# Swapping side chains on a nanobody against a Dendrobium Myb/SANT-like protein

The target was a Myb/SANT-like domain-containing protein from the orchid Dendrobium, possibly just one domain of it. The site was a mostly helical surface, and the binder was a 114-residue nanobody.

Target sequence: MRKQRECGPPTTWDIDSTLLYCDICIGEIELGNRPNTHFNKEGWTNLMNKFNSRTEKSYDRTQLKNKWDQLKKDWKLWKDLLRG

Starting nanobody: QVQLVETGGGLVQPGGSLRLSCTASGFTEDYHIFTWYRQAPGKQRELVAVIIASIGRTNYTDSVRGRFTISRDNTKNMVYLQMNSLKPEDTAVYYCNVGGSGSWGQGTQVTVSS

Predicted starting complex, target first:
């Protein structure tokens, strides 16, 4: 009977928020908070704190992870940057 | 406060070239993503080109791919857009931006007209 998690409906992101999120993600990668193929716990904590502080929003970790996964899928340049 | 100044626009014939420059200052954060947008009269501002400064990777909207090149001076916060094979539909005010900062300069007008 269970269909889907109730954690956070899909969010609509304007281009400015998307670019800010990507910028913060690159910063965490440079700090070493994505040592293999995913952000570690510190990386997610910092992403959440930095993004919400700069946008004055209250996104949770699940929403930010969903956005990361969407960007990896939909933006070829972003995906290529992560391989490289 | 991030301050952005775009220069290098002008009037050019179809097939011509222009090189835009963006000087960015007043940073309170380290920014990694640099972009060019454009806005034609009566239209929404659209993303044209992006560069990820730390690794030099770039991407472009389809209508300019192969004709425009975004680049950055690694030693300063300066970003360039080399525009070749210009077309009348490239006519717009061009703006640069850093990291989705929400700050915008005056832009620089590019007019492609025969």
């Amino acid at each position: 009977m269970r269909k889907q998690r109730e954690c956070g409906p899909p969010t609509t992101w304007d281009i400015d928020s998307t670019l800010l999120y990507c910028d913060i993600c690159i910063g965490e990668i440079e700090l070493g908070n994505r040592p293999n193929t995913h952000f570690n716990k510190e990386g997610w904590t910092n992403l959440m704190n930095k993004f919400n502080s700069r946008t004055e929003k209250s996104y949770d970790r699940t929403q930010l992870k969903n956005k990361w996964d969407q960007l990896k899928k939909d933006w070829k340049l972003w995906k290529d940057l992560l391989r490289g | 406060q991030v301050q952005l100044v775009e220069t290098g626009g002008g009037l050019v014939q179809p097939g011509g070239s222009l090189r835009l420059s963006c000087t960015a200052s007043g940073f309170t954060e380290d920014y990694h993503i640099f972009t060019w947008y454009r806005q034609a009269p009566g239209k929404q501002r659209e993303l044209v080109a992006v560069i990820i400064a730390s690794i030099g990777r770039t991407n472009y909207t389809d209508s300019v791919r192969g004709r425009f090149t975004i680049s950055r001076d690694n030693t300063k916060n300066m970003v360039y857009l080399q525009m070749n094979s210009l077309k009348p539909e490239d006519t717009a005010v061009y703006y640069c931006n850093v990291g989705g900062s929400g700050s915008w300069g005056q832009g620089t007008q590019v007019t492609v007209s025969s």

Residues are numbered sequentially along each chain, without an antibody numbering scheme. The target's site mixed hydrophobic side chains (I15, L19, I26, L77, L81) with acidic ones (D16, D23, E30, D80). Each round tested swaps on the parent sequence, meaning the best design so far. All structures and effects here were computed, and none was confirmed by experiment.

Round 1. R57K was predicted to preserve affinity for the target. This CDR2 arginine only grazed target D80 and L81, and lysine did the same, while framework Y37 picked up a contact with target L19. Trading one long, positive side chain for another seemed to matter little, and the parent stayed.

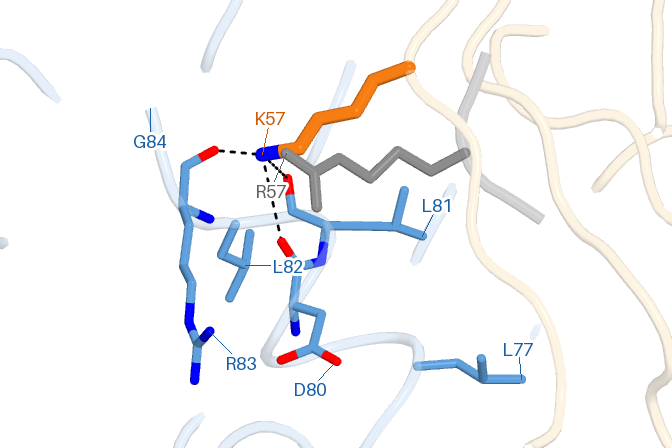
R57K near target D80 and L81, with the old side chain gray, the new one orange and target residues blue. Here and below, any dashes link polar atoms that lie close in one sampled model; some don't hold up in repeat predictions, and the text doesn't count them.

Round 2. The modelled outcome of H32N+I33L+A53S+G100I was a large loss of binding. In CDR1, H32 and I33 had both made backbone hydrogen bonds to target D23 and rested against target I26. The variant could not be placed reliably, so none of the four swaps could be singled out.

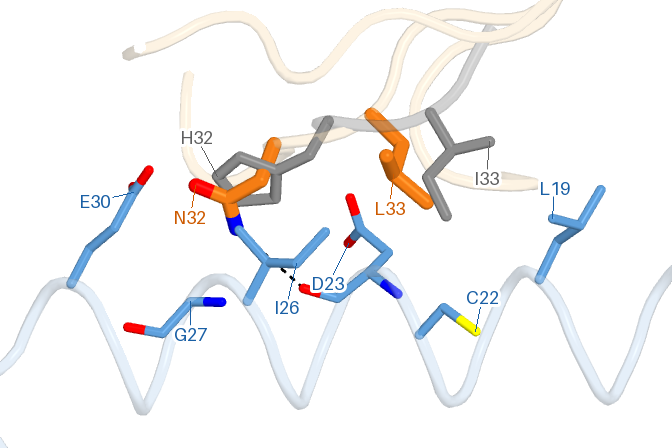
H32N and I33L by target C22, D23, I26 and G27.

Round 3. The predicted effect of T58Y+G100L on binding was unfavorable, and the pose was uncertain. T58 in CDR2 had no lasting target contact, while G100 in CDR3 skimmed target D16, L19 and L20. Leucine may have crowded that helix or restricted a loop that relied on glycine's flexibility.

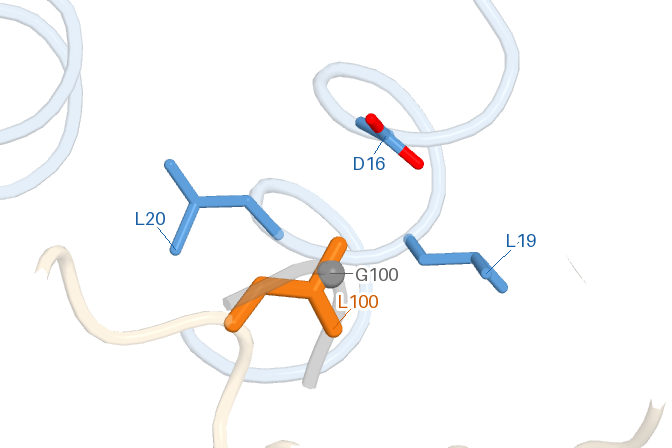
G100L beside target D16, L19 and L20.

Round 4. With I33M+I52V, computed affinity showed no real departure from the parent sequence, which was retained. M33 kept the backbone bond to target D23 and lay against target L19, C22 and I26. In CDR2, the smaller V52 still reached target I26 and L81. Both swaps preserved hydrophobic character, which probably explains the tolerance.

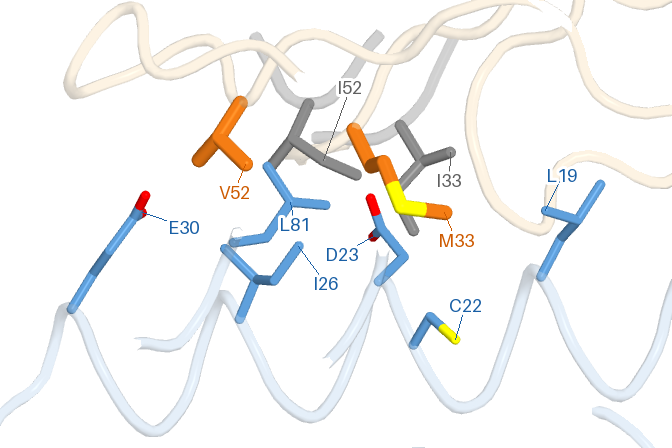
I33M and I52V among target L19, C22, I26 and L81.

Round 5. T28I+I33L was predicted to enhance affinity and became the new parent sequence. Position 28 in CDR1 made no stable contact before or after. L33 kept the backbone bond to target D23 and the packing on I26, but eased off C22 and D23. Elsewhere, framework L47 met target W75 and L77, Y37 met target L19, and binder E29 lost its salt bridge to target R54. The added hydrophobic contact may have outweighed that loss, though neither swap was tested alone.

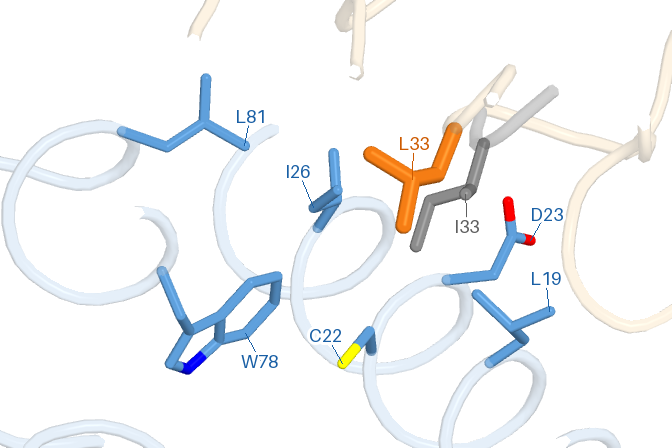
I33L near target C22, D23 and I26.

Round 6. H32W+G99R brought a large predicted loss of binding and left no dependable pose. H32 had nestled against target D23, I26 and G27, and G99 in CDR3 had lightly touched target L19 and D23. Both replacements were bulkier and may not have fitted so close to the helix.

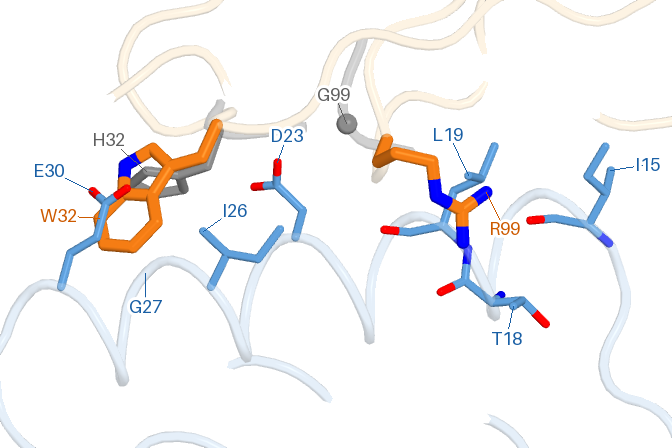
H32W and G99R laid onto the parent's pose, near target L19, D23 and I26.

Round 7. The modelled effect of T35N+A53S+N59G+S101Y was favorable, and all four were carried forward. N35 in CDR1 settled against target L19, which threonine had only brushed. G59 in CDR2 gave up asparagine's packing and hydrogen bond with target L77, and positions 53 and 101 still made no regular contact. L33 regained target C22 and D23 and L47 reached target I15, while binder N97 and W104 lost contacts with that same helix. This suggested a shift in seating that no single swap could be credited with.

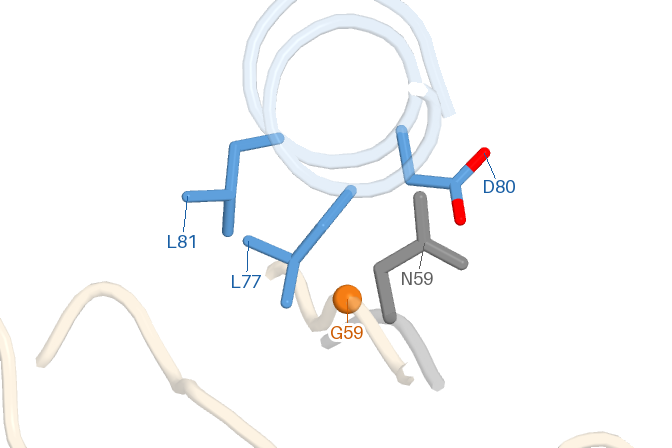
N59G next to target L77, D80 and L81.

Round 8. For H32K+S54Y+R57D+G99S, predicted affinity fell far below that of the parent sequence, with no reliable pose. In this parent, H32 and the CDR2 residue S54 both hydrogen-bonded to target E30, while R57 bonded to the backbone of target L81 and lay against L81 and R83. Changing all three may have disturbed too much of that polar network.

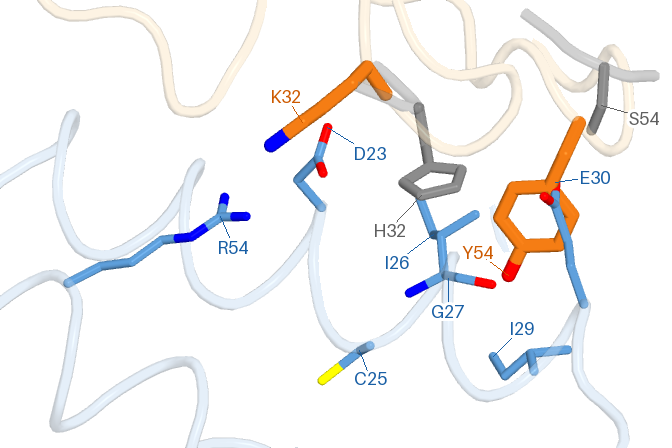
H32K and S54Y laid onto the parent's pose, near target D23, I26 and E30.

Round 9. R57Y+G100N was predicted to reduce affinity sharply, and the model found no convincing arrangement. Tyrosine may have been unable to reproduce arginine's bond to the target L81 backbone, and asparagine added a side chain near target D16, L19 and L20. Either could have been responsible.

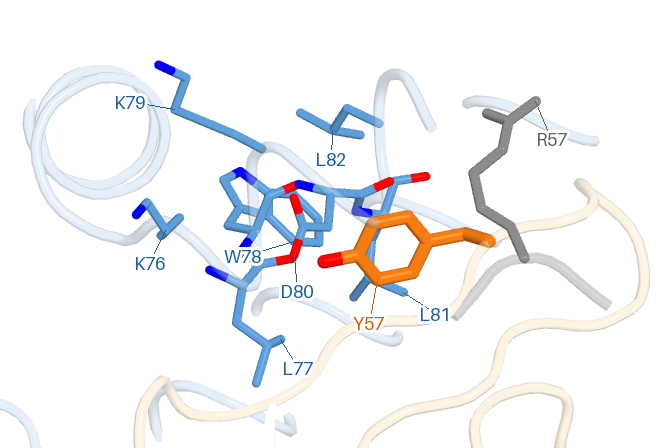
R57Y laid onto the parent's pose, near target D80, L81 and L82.

Round 10. The computed outcome of H32K+R57G was a loss of binding. K32 kept histidine's contacts with target D23, I26 and G27, and turned the hydrogen bond to target E30 into a salt bridge. G57, however, lost the bond to target L81 and the packing on R83, retaining only a faint touch on L81. The contacts pointed to the missing arginine as the likelier cost.

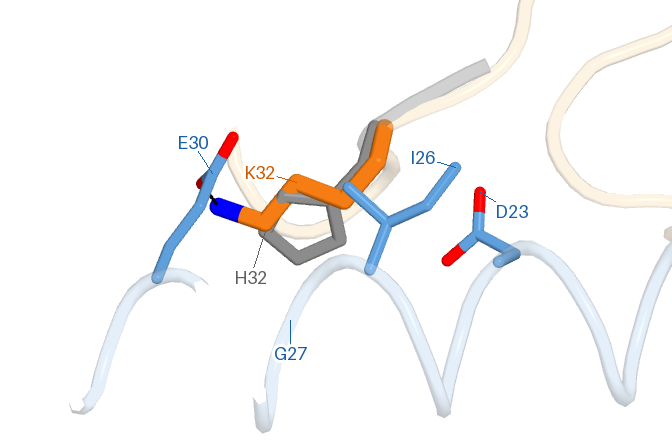
H32K with target D23, I26, G27 and E30.

Round 11. The predicted effect of L33F+I52Y was strongly unfavorable, with no trustworthy pose. L33 had sat against target C22 and D23, and I52 against target I26 and L81. Rigid aromatic rings may have been too large for spaces that aliphatic side chains had filled.

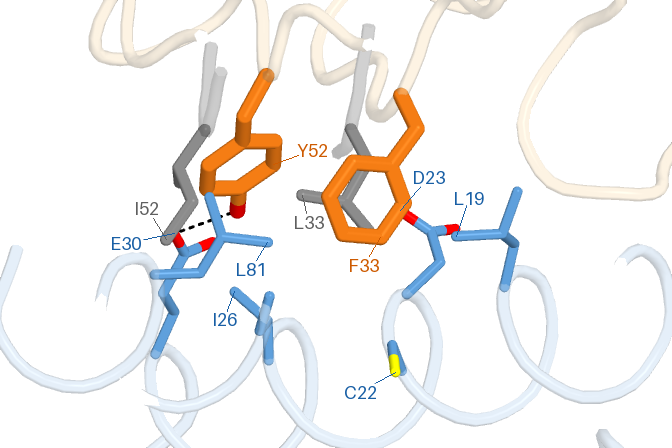
L33F and I52Y near target C22, D23, I26 and L81.

Round 12. With N35R+V50N, modelled affinity declined steeply and the pose was unresolved. N35 had rested on target L19, and V50 in CDR2 on target L77 and L81. Putting a charge and a polar amide against these leucines probably suited the hydrophobic surface poorly.

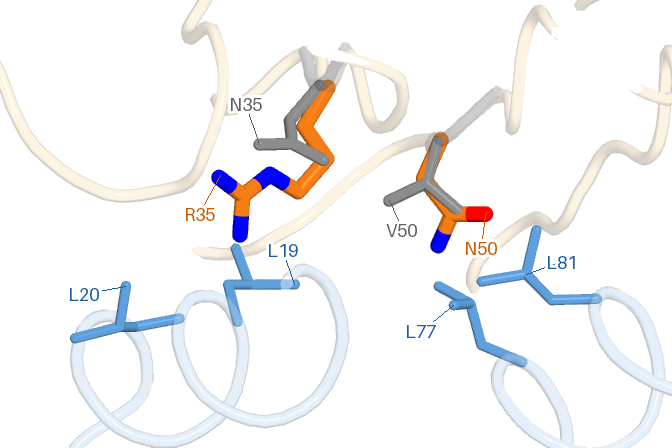
N35R and V50N laid onto the parent's pose, near target L19, L77 and L81.

Round 13. S54Y was predicted to reduce affinity. Serine had hydrogen-bonded to target E30, whereas tyrosine merely leaned on it, and a new contact between binder R57 and target G84 did not compensate. As a lone swap, this was good evidence that the model preferred the small serine, presumably because its hydroxyl sat at the right distance from the carboxylate.

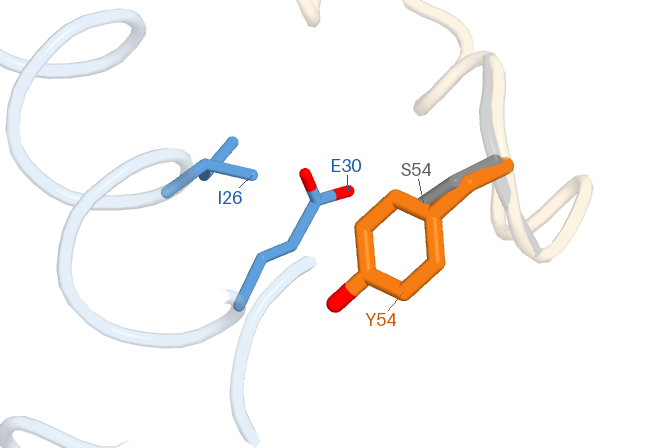
S54Y beside target I26 and E30.

Round 14. H32Y+N35S+I52L+G59L led to a large computed loss of binding. Three swaps altered residues that had contacted target D23, L19 and I26, respectively, and the fourth added bulk near target L77, D80 and L81. Without a credible pose, their effects could not be separated.

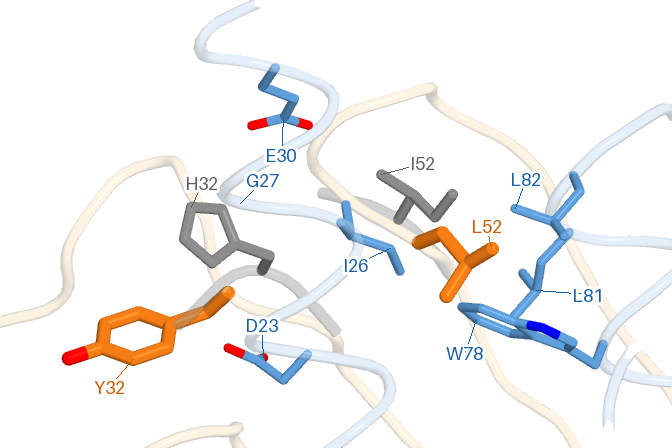
H32Y and I52L laid onto the parent's pose, near target D23, I26 and L81.

Round 15. The modelled effect of H32D+N35K+S54Y+G99V was highly unfavorable, and the binder had no well-defined placement. D32 would have brought negative charge near target D23 and E30, and K35 a charge against target L19. The set also repeated S54Y, already costly on its own, and replaced the glycine at 99.

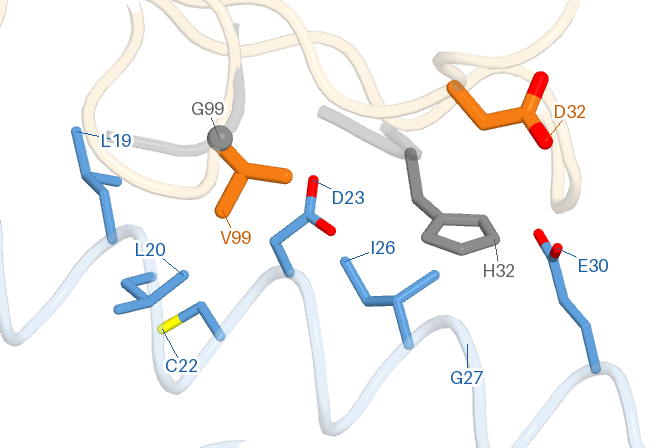
H32D and G99V laid onto the parent's pose, near target L19, D23 and E30.

Round 16. For G102S, predicted affinity improved over the parent sequence, and the swap was kept. Neither glycine nor serine at this CDR3 position made a persistent target contact, so the contacts did not explain the gain. Serine may have steadied the loop, but that remains a guess.

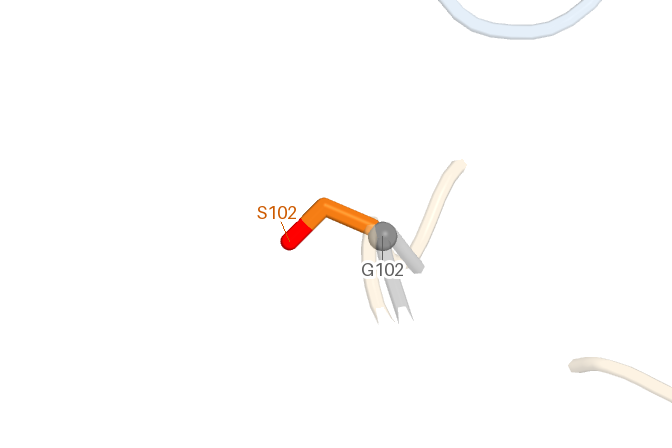
G102S, with no target residue close enough to be drawn.

Round 17. H32E+L33Y was predicted to weaken binding greatly and gave no secure pose. Both positions had made backbone bonds to target D23. Glutamate may have been repelled by target D23 and E30, while tyrosine may have been too bulky beside target C22.

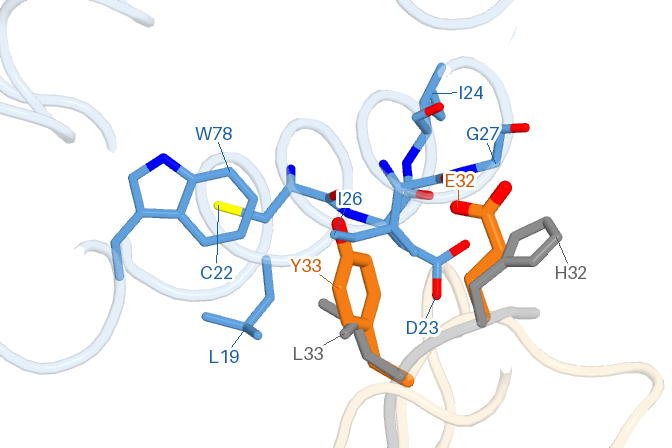
H32E and L33Y laid onto the parent's pose, near target C22, D23 and I26.

Round 18. The computed outcome of V50I+I52M+R57N+G99L was a large loss of binding, again with an uncertain pose. V50, I52 and R57 had all touched target L81, so three of its partners changed together, along with a glycine near target L19 and D23. Keeping positions 50 and 52 hydrophobic was not enough in this combination.

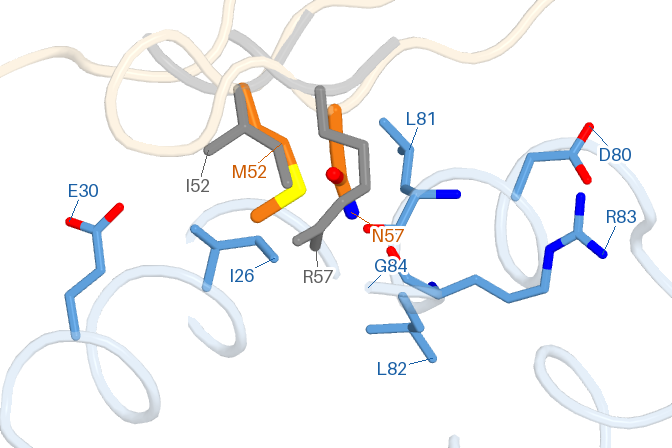
I52M and R57N laid onto the parent's pose, near target I26, L81 and R83.

Round 19. The predicted effect of I52Y+G100L was strongly unfavorable, and no reliable complex emerged. Tyrosine added bulk against target I26 and L81, and leucine did so near target L19 and L20. Both swaps had appeared in earlier losses, which made crowding plausible but left the culprit open.

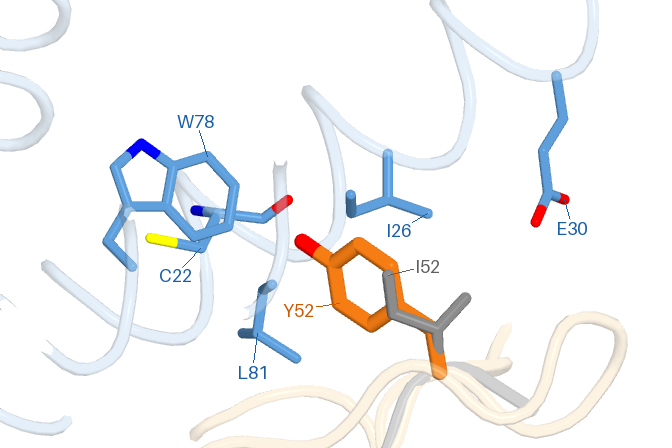
I52Y laid onto the parent's pose, near target I26 and L81.

The best design came from round 16 and carried T28I+I33L+T35N+A53S+N59G+S101Y+G102S. Its predicted binding was far better than the starting nanobody's, with moderate confidence in the modelled interface.

Final nanobody: QVQLVETGGGLVQPGGSLRLSCTASGFIEDYHLFNWYRQAPGKQRELVAVIISSIGRTGYTDSVRGRFTISRDNTKNMVYLQMNSLKPEDTAVYYCNVGGYSSWGQGTQVTVSS

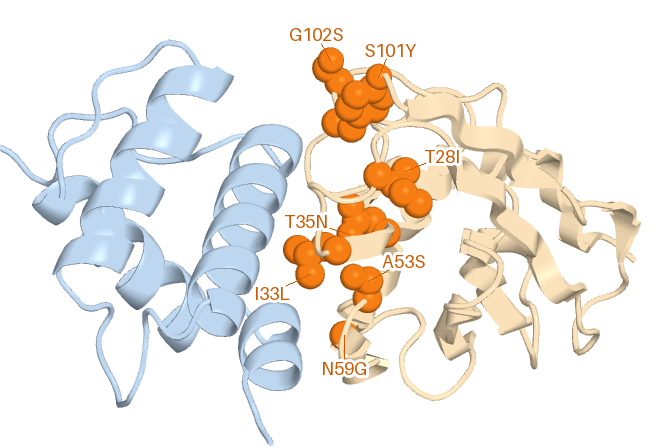
The final complex, with the target pale blue, the binder pale orange and side chains that differ from the start as orange spheres.

For this target, the predictions favored a hydrophobic center with polar contacts around it. Binder Y37 and L47 covered target I15, with L47 also reaching W75 and L77, while V50 and I52 shared target L81. Modest aliphatic side chains suited positions 33, 50 and 52, and the small, uncharged N35 fitted against target L19. Binder H32 and L33 held target D23 through backbone bonds, H32 and S54 supplied hydrogen bonds to target E30, and the long R57 reached the target L81 backbone. Framework R65 formed a salt bridge with target D80, despite lying near the like charge of target K76.

The predictions argued against acids at binder position 32, aromatics at 33 or 52, positive charge at 35, tyrosine at 54, and dropping the long, basic side chain at 57. They also favored keeping glycine at 99 and 100, and serine at 102. Among the warnings, only S54Y was tested alone, so the rest remain inferences from combined swaps.